Designing a minibinder against head decoration protein D

The target was bacteriophage lambda head decoration protein D, from Succinivibrio.

Target sequence: MADLRAVETTEYDKLFAGLNRDEIKTFPVVVASGQNLKRGALVTFANGKVSAVSAADGDTPASDVFGILTDDVDASDADTEGVVYVTGDFNKAAVIVPLGVDIEDFVKAARNVGIFLR

Starting binder sequence: QDEDEDEDEDADAELVEILLRRMARNYGLPEAEAYYRRLKRRRRRPTAEELRQLLMQIAEVLRERRQQGGGDDNDEDAFAFLQAMLDVVERRLQ

All structures and outcomes here were computed, and none was confirmed by experiment.

Variant 1. The starting design served as the reference and received p.Ile18Asn and p.Val88Glu. Binder Ile18, in helix 1, had rested against target Thr87, and binder Val88, in helix 4, against target Phe27 and Pro28. The variant was predicted to bind worse and was dropped. It could not be placed reliably on the target. Both edits made a nonpolar contact residue polar, which probably raised the cost of burying it, but their effects could not be separated.

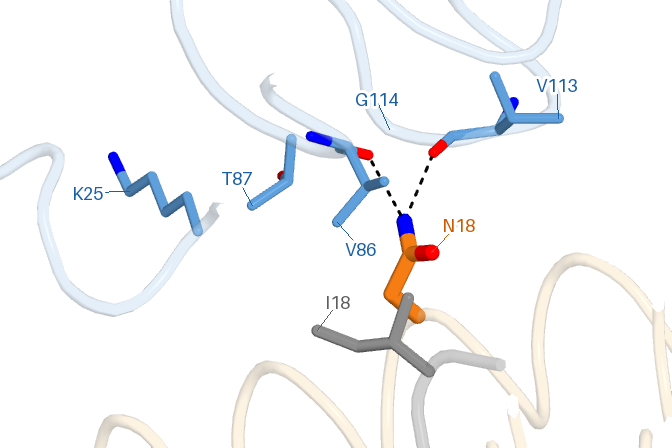
The p.Ile18Asn edit near target Val86, Thr87 and Val113, with the old side chain gray, the new one orange and target residues blue. Only one of the repeated predictions is pictured each time, with dashes for its possible hydrogen bonds; the description keeps to bonds found in a majority of the models.

Variant 2. This variant combined p.Arg22Leu with p.Ala84Val. In helix 1, binder Arg22 had hydrogen-bonded to the backbone of target Phe66, Val86 and Val113 and lain against those valines, while binder Ala84, in helix 4, had touched target Phe27. The calculation disfavored the pair, and the reference stood. No dependable pose emerged. A leucine side chain cannot donate hydrogen bonds, so losing arginine was a plausible cause, although valine may have contributed.

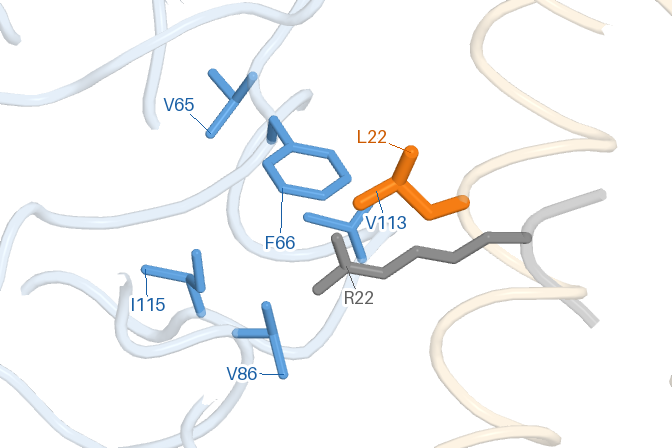
The p.Arg22Leu edit beside target Phe66, Val86 and Val113.

Variant 3. The edits p.Leu19Val and p.Ala84Lys changed binder residues that met target Phe27 from helices 1 and 4, respectively. Together they were predicted to be deleterious, and neither was kept. The binding geometry was uncertain. Valine may have been too short to reach the ring, or lysine may have brought an unpaired charge onto a nonpolar surface.

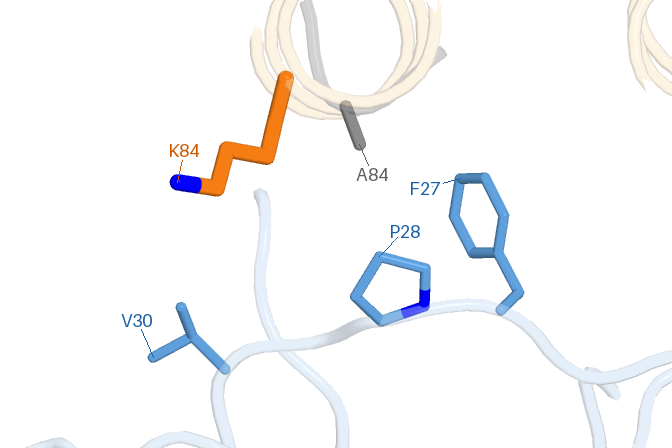
The p.Ala84Lys edit near target Phe27, Pro28 and Val30, laid onto the reference pose.

Variant 4. Here p.Arg22Gln replaced the binder's hydrogen-bond donor to target Phe66, Val86 and Val113, and p.Phe81Tyr altered a helix 4 ring that lay among target Phe27, Phe45 and Phe66. Predicted binding was worse, so the reference was retained. The complex had no trustworthy arrangement. Glutamine is shorter than arginine and uncharged, and tyrosine adds a hydroxyl that an aromatic pocket might leave unsatisfied. Either could have been responsible.

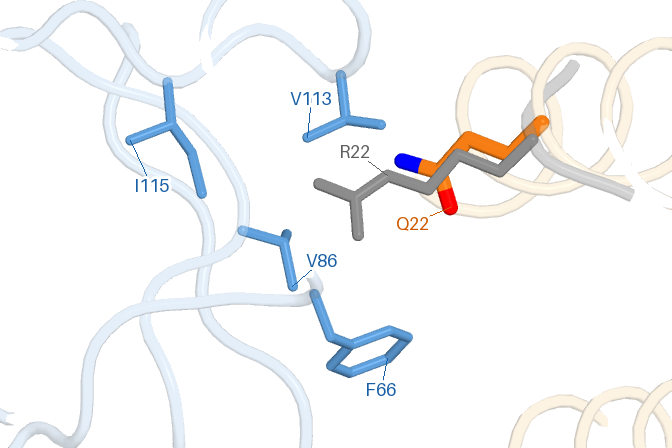
The p.Arg22Gln edit near target Phe66, Val86 and Val113, laid onto the reference pose.

Variant 5. The single edit p.Ala11Glu changed a binder position in helix 1 that had no consistent contact with the target. It was predicted to be neutral and was not adopted. The glutamate only grazed target Lys25. That lysine already had a salt bridge to binder Glu14, so another acid nearby probably added little.

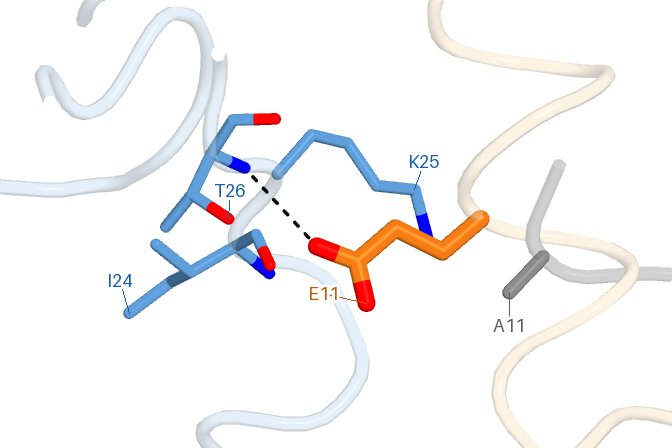
The p.Ala11Glu edit near target Ile24, Lys25 and Thr26.

Variant 6. At the binder's N-terminus, p.Gln1His replaced a loop residue with no regular partner on the target. The calculation was indifferent to it, and the reference stayed. The variant's pose was nevertheless uncertain, which the original contacts did not explain.

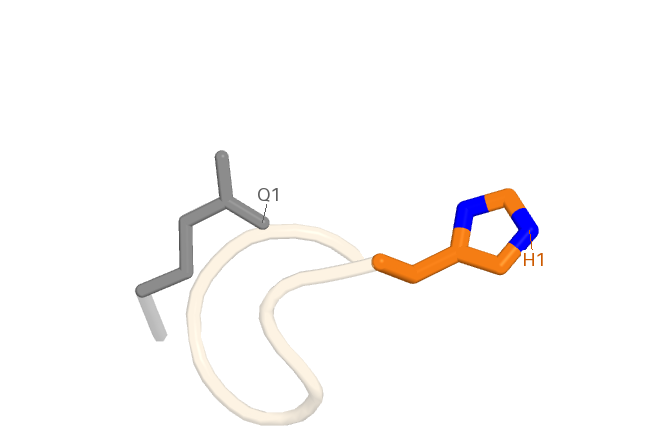
The p.Gln1His edit laid onto the reference pose, with no target residue close enough to draw.

Variant 7. The edit p.Asp6Ala removed a charge from the binder's acidic N-terminal loop, at a position without lasting target contact. Predicted binding was essentially unchanged, and the edit was left behind. Alanine found no partner either, suggesting that this charge mattered little to recognition.

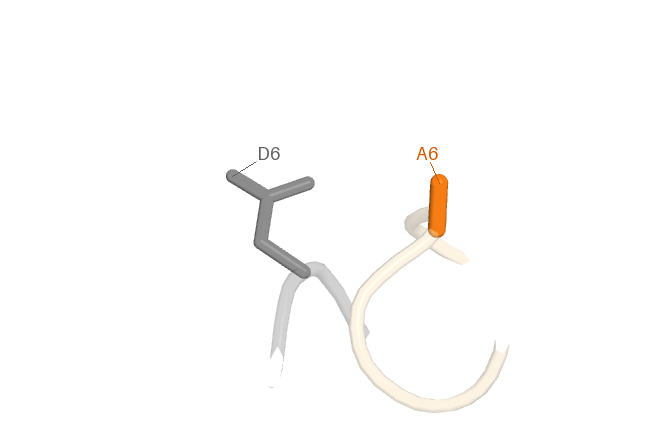
The p.Asp6Ala edit, with the old binder laid onto the new pose and no target residue close enough to draw.

Variant 8. Next, p.Arg22Leu was tested alone, removing the binder side chain that bonded to the backbone of target Phe66, Val86 and Val113. This variant was predicted to bind worse and was discarded. It lacked a reliable pose. With the edit isolated, the inference was firmer: leucine could offer nonpolar surface to the target valines, but apparently could not make up for arginine's reach and its hydrogen bonds to backbone carbonyls.

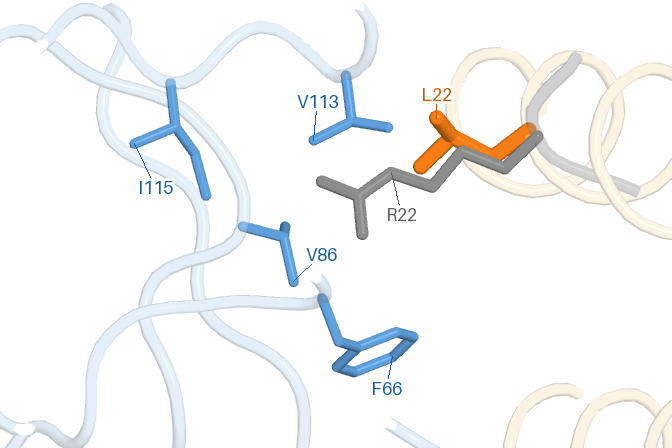
The p.Arg22Leu edit near target Phe66, Val86 and Val113, laid onto the reference pose.

Variant 9. The edits were p.Leu15Phe and p.Asp77Glu. Binder Leu15, in helix 1, had brushed target Lys25, Thr26 and Val86. Binder Asp77, in helix 4, had sat against target Ala46 and hydrogen-bonded to the backbone of target Asn47 and Gly48. The combination was disfavored by the calculation and set aside. Its placement was unresolved. Glutamate kept the charge, but its extra methylene may have misaligned the carboxylate with the target loop. Crowding by phenylalanine was also possible.

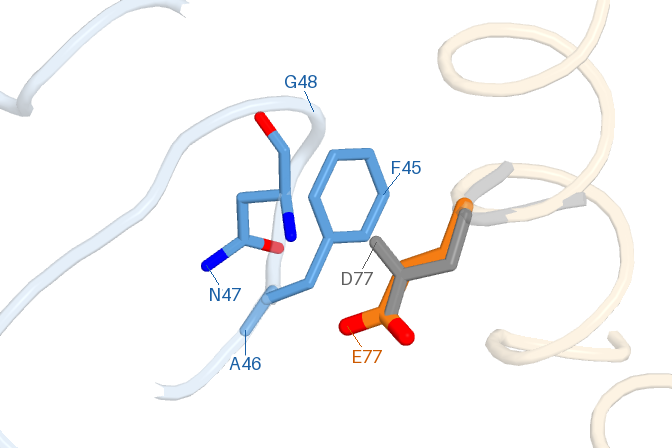
The p.Asp77Glu edit near target Ala46, Asn47 and Gly48, laid onto the reference pose.

Variant 10. Both p.Asp77Arg and p.Arg91Tyr fell in binder helix 4, where Asp77 had engaged target Ala46, Asn47 and Gly48, and Arg91 had only skimmed target Pro28. The predicted effect was deleterious, leaving the reference in place. No clear binding mode was found. Arginine cannot accept hydrogen bonds from backbone amides as aspartate does, which was the likelier explanation, though the tyrosine was not tested separately.

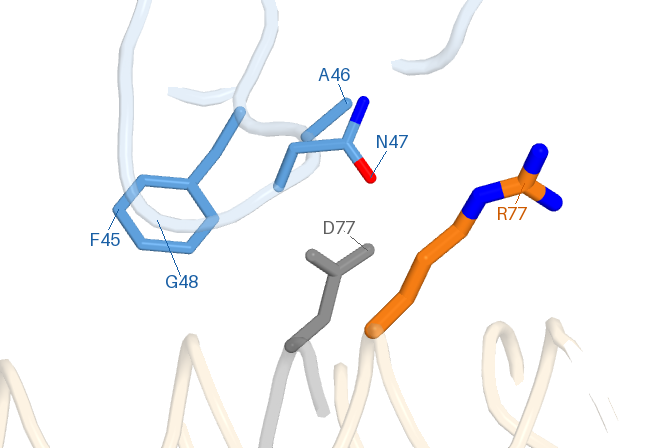
The p.Asp77Arg edit beside target Ala46, Asn47 and Gly48.

Variant 11. With p.Arg22Ala and p.Asp77Asn, the binder changed at the residue bonded to target Phe66, Val86 and Val113 and at the one bonded to target Asn47 and Gly48. The variant was predicted to bind worse and went no further. Its pose was again doubtful. Losing arginine could have sufficed, as in variant 8, so little was learned about whether position 77 needed its charge.

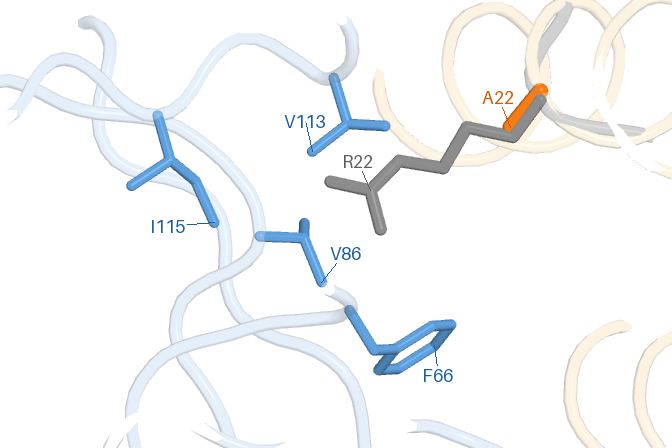
The p.Arg22Ala edit near target Phe66, Val86 and Val113, laid onto the reference pose.

Variant 12. The edits p.Phe81Leu and p.Ala84Met lay one turn apart in binder helix 4. Phe81 had contacted target Phe27, Phe45 and Phe66, whereas Ala84 had reached only target Phe27. This variant was predicted to bind far better and became the reference. Leucine preserved the contacts of the old ring, methionine extended across target Phe27, Val29 and Phe45, and binder Leu15 now settled against target Phe27. A smaller residue beside a longer, flexible one probably fitted this nonpolar patch more closely, but the gain could be credited only to the pair.

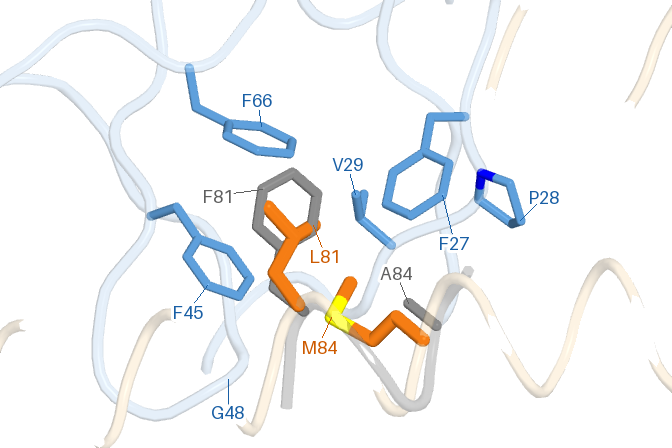
The p.Phe81Leu and p.Ala84Met edits among target Phe27, Val29, Phe45 and Phe66.

Variant 13. On this new background, p.Val88Tyr replaced the binder residue lying against target Phe27 and Pro28. The calculation favored the edit, and it was carried into the reference. Tyrosine rested on target Phe27, without a clear contact to Pro28 in this model. Its broad ring may have covered the phenylalanine better than valine had, although the contacts alone did not account for the gain.

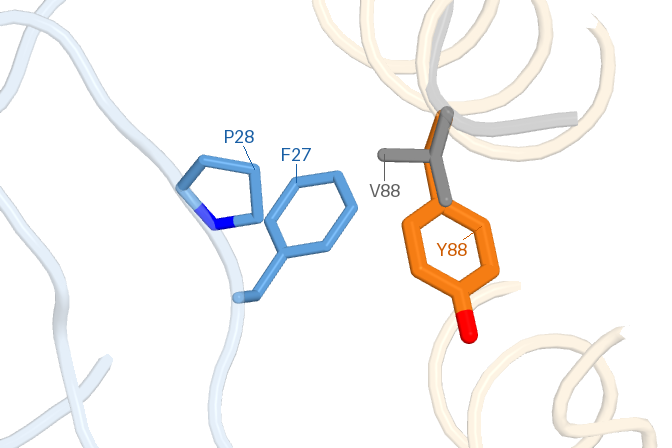
The p.Val88Tyr edit beside target Phe27 and Pro28.

Variant 14. The edits p.Leu81Asn and p.Arg91Pro were made in binder helix 4, where Leu81 had nestled among target Phe27, Phe45 and Phe66 and Arg91 had lightly touched target Pro28. Binding was predicted to be far worse, and both were rejected. The variant could not be positioned with confidence. Asparagine would put a polar amide into the aromatic pocket, and proline could distort the end of the helix, so either might have caused the loss.

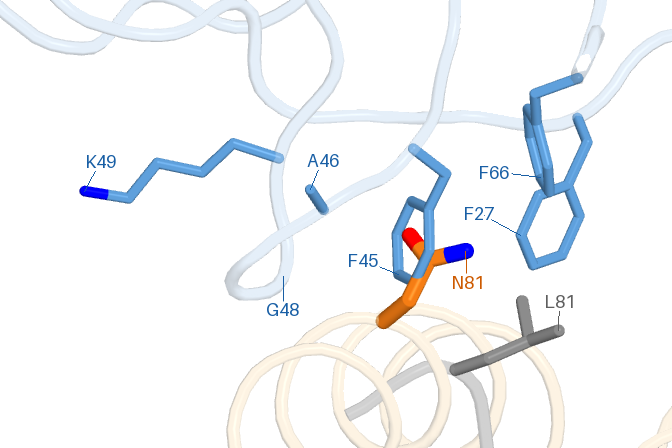
The p.Leu81Asn edit near target Phe27, Phe45 and Phe66, laid onto the reference pose.

Variant 15. This variant paired p.Asn26Lys with p.Arg38Glu. Binder Asn26, in helix 1, had made only glancing contact with target Asp64, and binder Arg38, in helix 2, had no stable target contact. The pair was predicted to be beneficial and entered the reference. Binder Lys26 formed a salt bridge with target Asp64, while binder Glu38 stayed unengaged. Binder Leu81 also lost its contact with target Phe27. The new charge pair was the likeliest source of the gain, though an indirect effect of the glutamate could not be excluded.

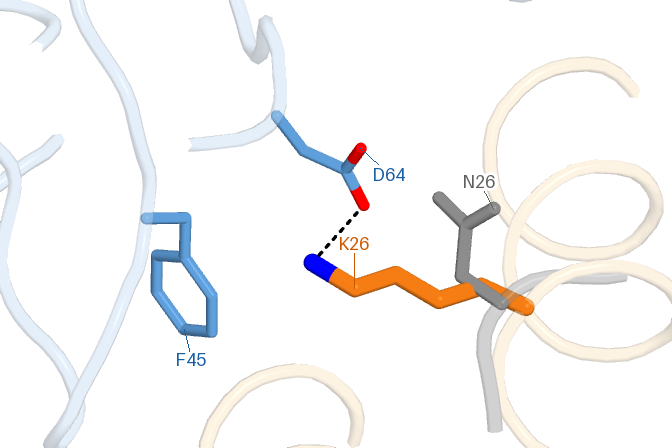
The p.Asn26Lys edit near target Phe45 and Asp64.

Variant 16. The edits p.Ile58Val, in binder helix 3, and p.Asp87Ala, in helix 4, shortened residues that had no persistent target contacts. The predicted result was neutral, and the reference was kept. Neither replacement engaged the target, consistent with both positions lying outside the interface.

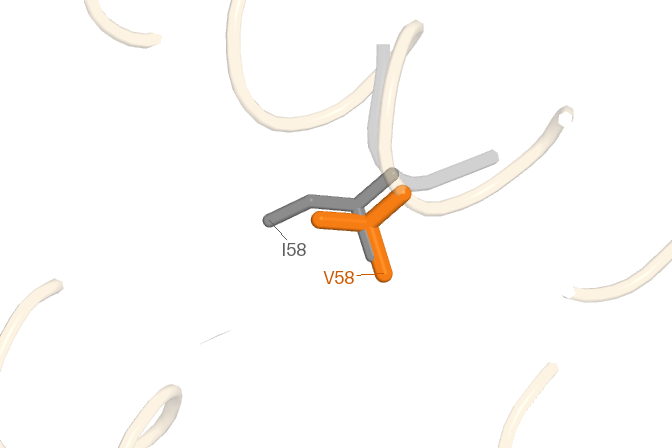
The p.Ile58Val edit, with no target residue close enough to draw.

Variant 17. In p.Gln67Ala and p.Gln83Glu, binder glutamines in helices 3 and 4 were replaced, neither having had a regular target partner. The variant was predicted to bind about as well as the reference and did not replace it. The new residues remained unengaged. Elsewhere, binder Asp12 formed a salt bridge with target Lys25, and binder Leu81 regained target Phe27. Added contacts in a model thus did not necessarily mean better predicted binding.

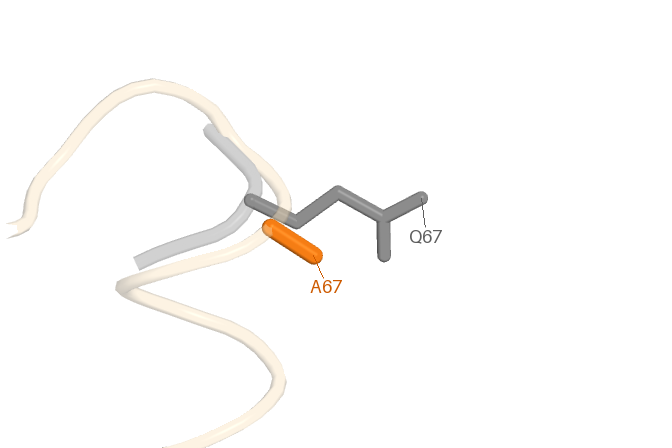
The p.Gln67Ala edit, with no target residue close enough to draw.

The best design overall was variant 15, carrying p.Asn26Lys, p.Arg38Glu, p.Phe81Leu, p.Ala84Met and p.Val88Tyr. It was predicted to bind far better than the starting design, with a confidently modelled interface.

Final binder sequence: QDEDEDEDEDADAELVEILLRRMARKYGLPEAEAYYRELKRRRRRPTAEELRQLLMQIAEVLRERRQQGGGDDNDEDAFALLQMMLDYVERRLQ

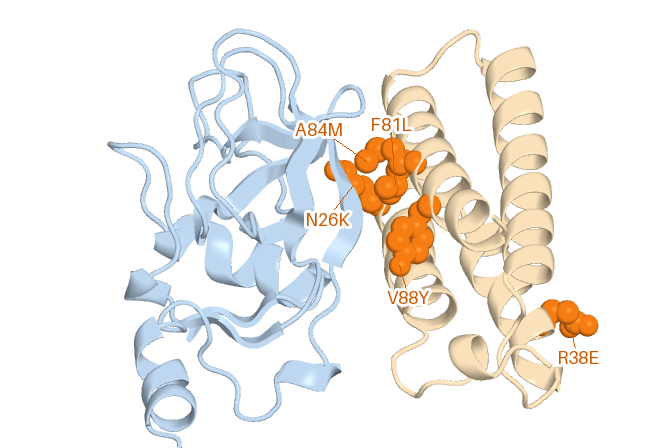
The final complex, with the target pale blue, the binder pale orange and side chains that differ from the start shown as orange spheres.

Taken together, the predictions favored nonpolar coverage of the target's strand surface around Phe27, Val29, Phe45 and Phe66. In the final model, binder Leu15, Leu19, Met84, Met85 and Tyr88 surrounded target Phe27. Met84 also reached target Val29 and Phe45, Tyr88 touched target Pro28, and binder Leu81 met target Phe45 and Phe66. The preferred combination was leucine at 81, methionine at 84 and tyrosine at 88, with binder Ile18 retained against target Thr87.

Around this patch, the predictions favored keeping polar side chains matched to the target's backbone. Binder Arg22, bonded to target Phe66, Val86 and Val113, had the most direct support. Binder Asp77 held target Asn47, although it was never edited alone, and the untested binder Arg25 bonded to target Asn112. Complementary charges completed the interface, with binder Glu14 opposite target Lys25 and binder Lys26 opposite target Asp64.

The calculations argued against replacing binder Arg22 and, on the weaker evidence of paired edits, against altering Asp77, adding polar or charged groups at binder positions 18, 81, 84 and 88, or putting proline in helix 4. Variants that changed only positions outside the interface made little predicted difference.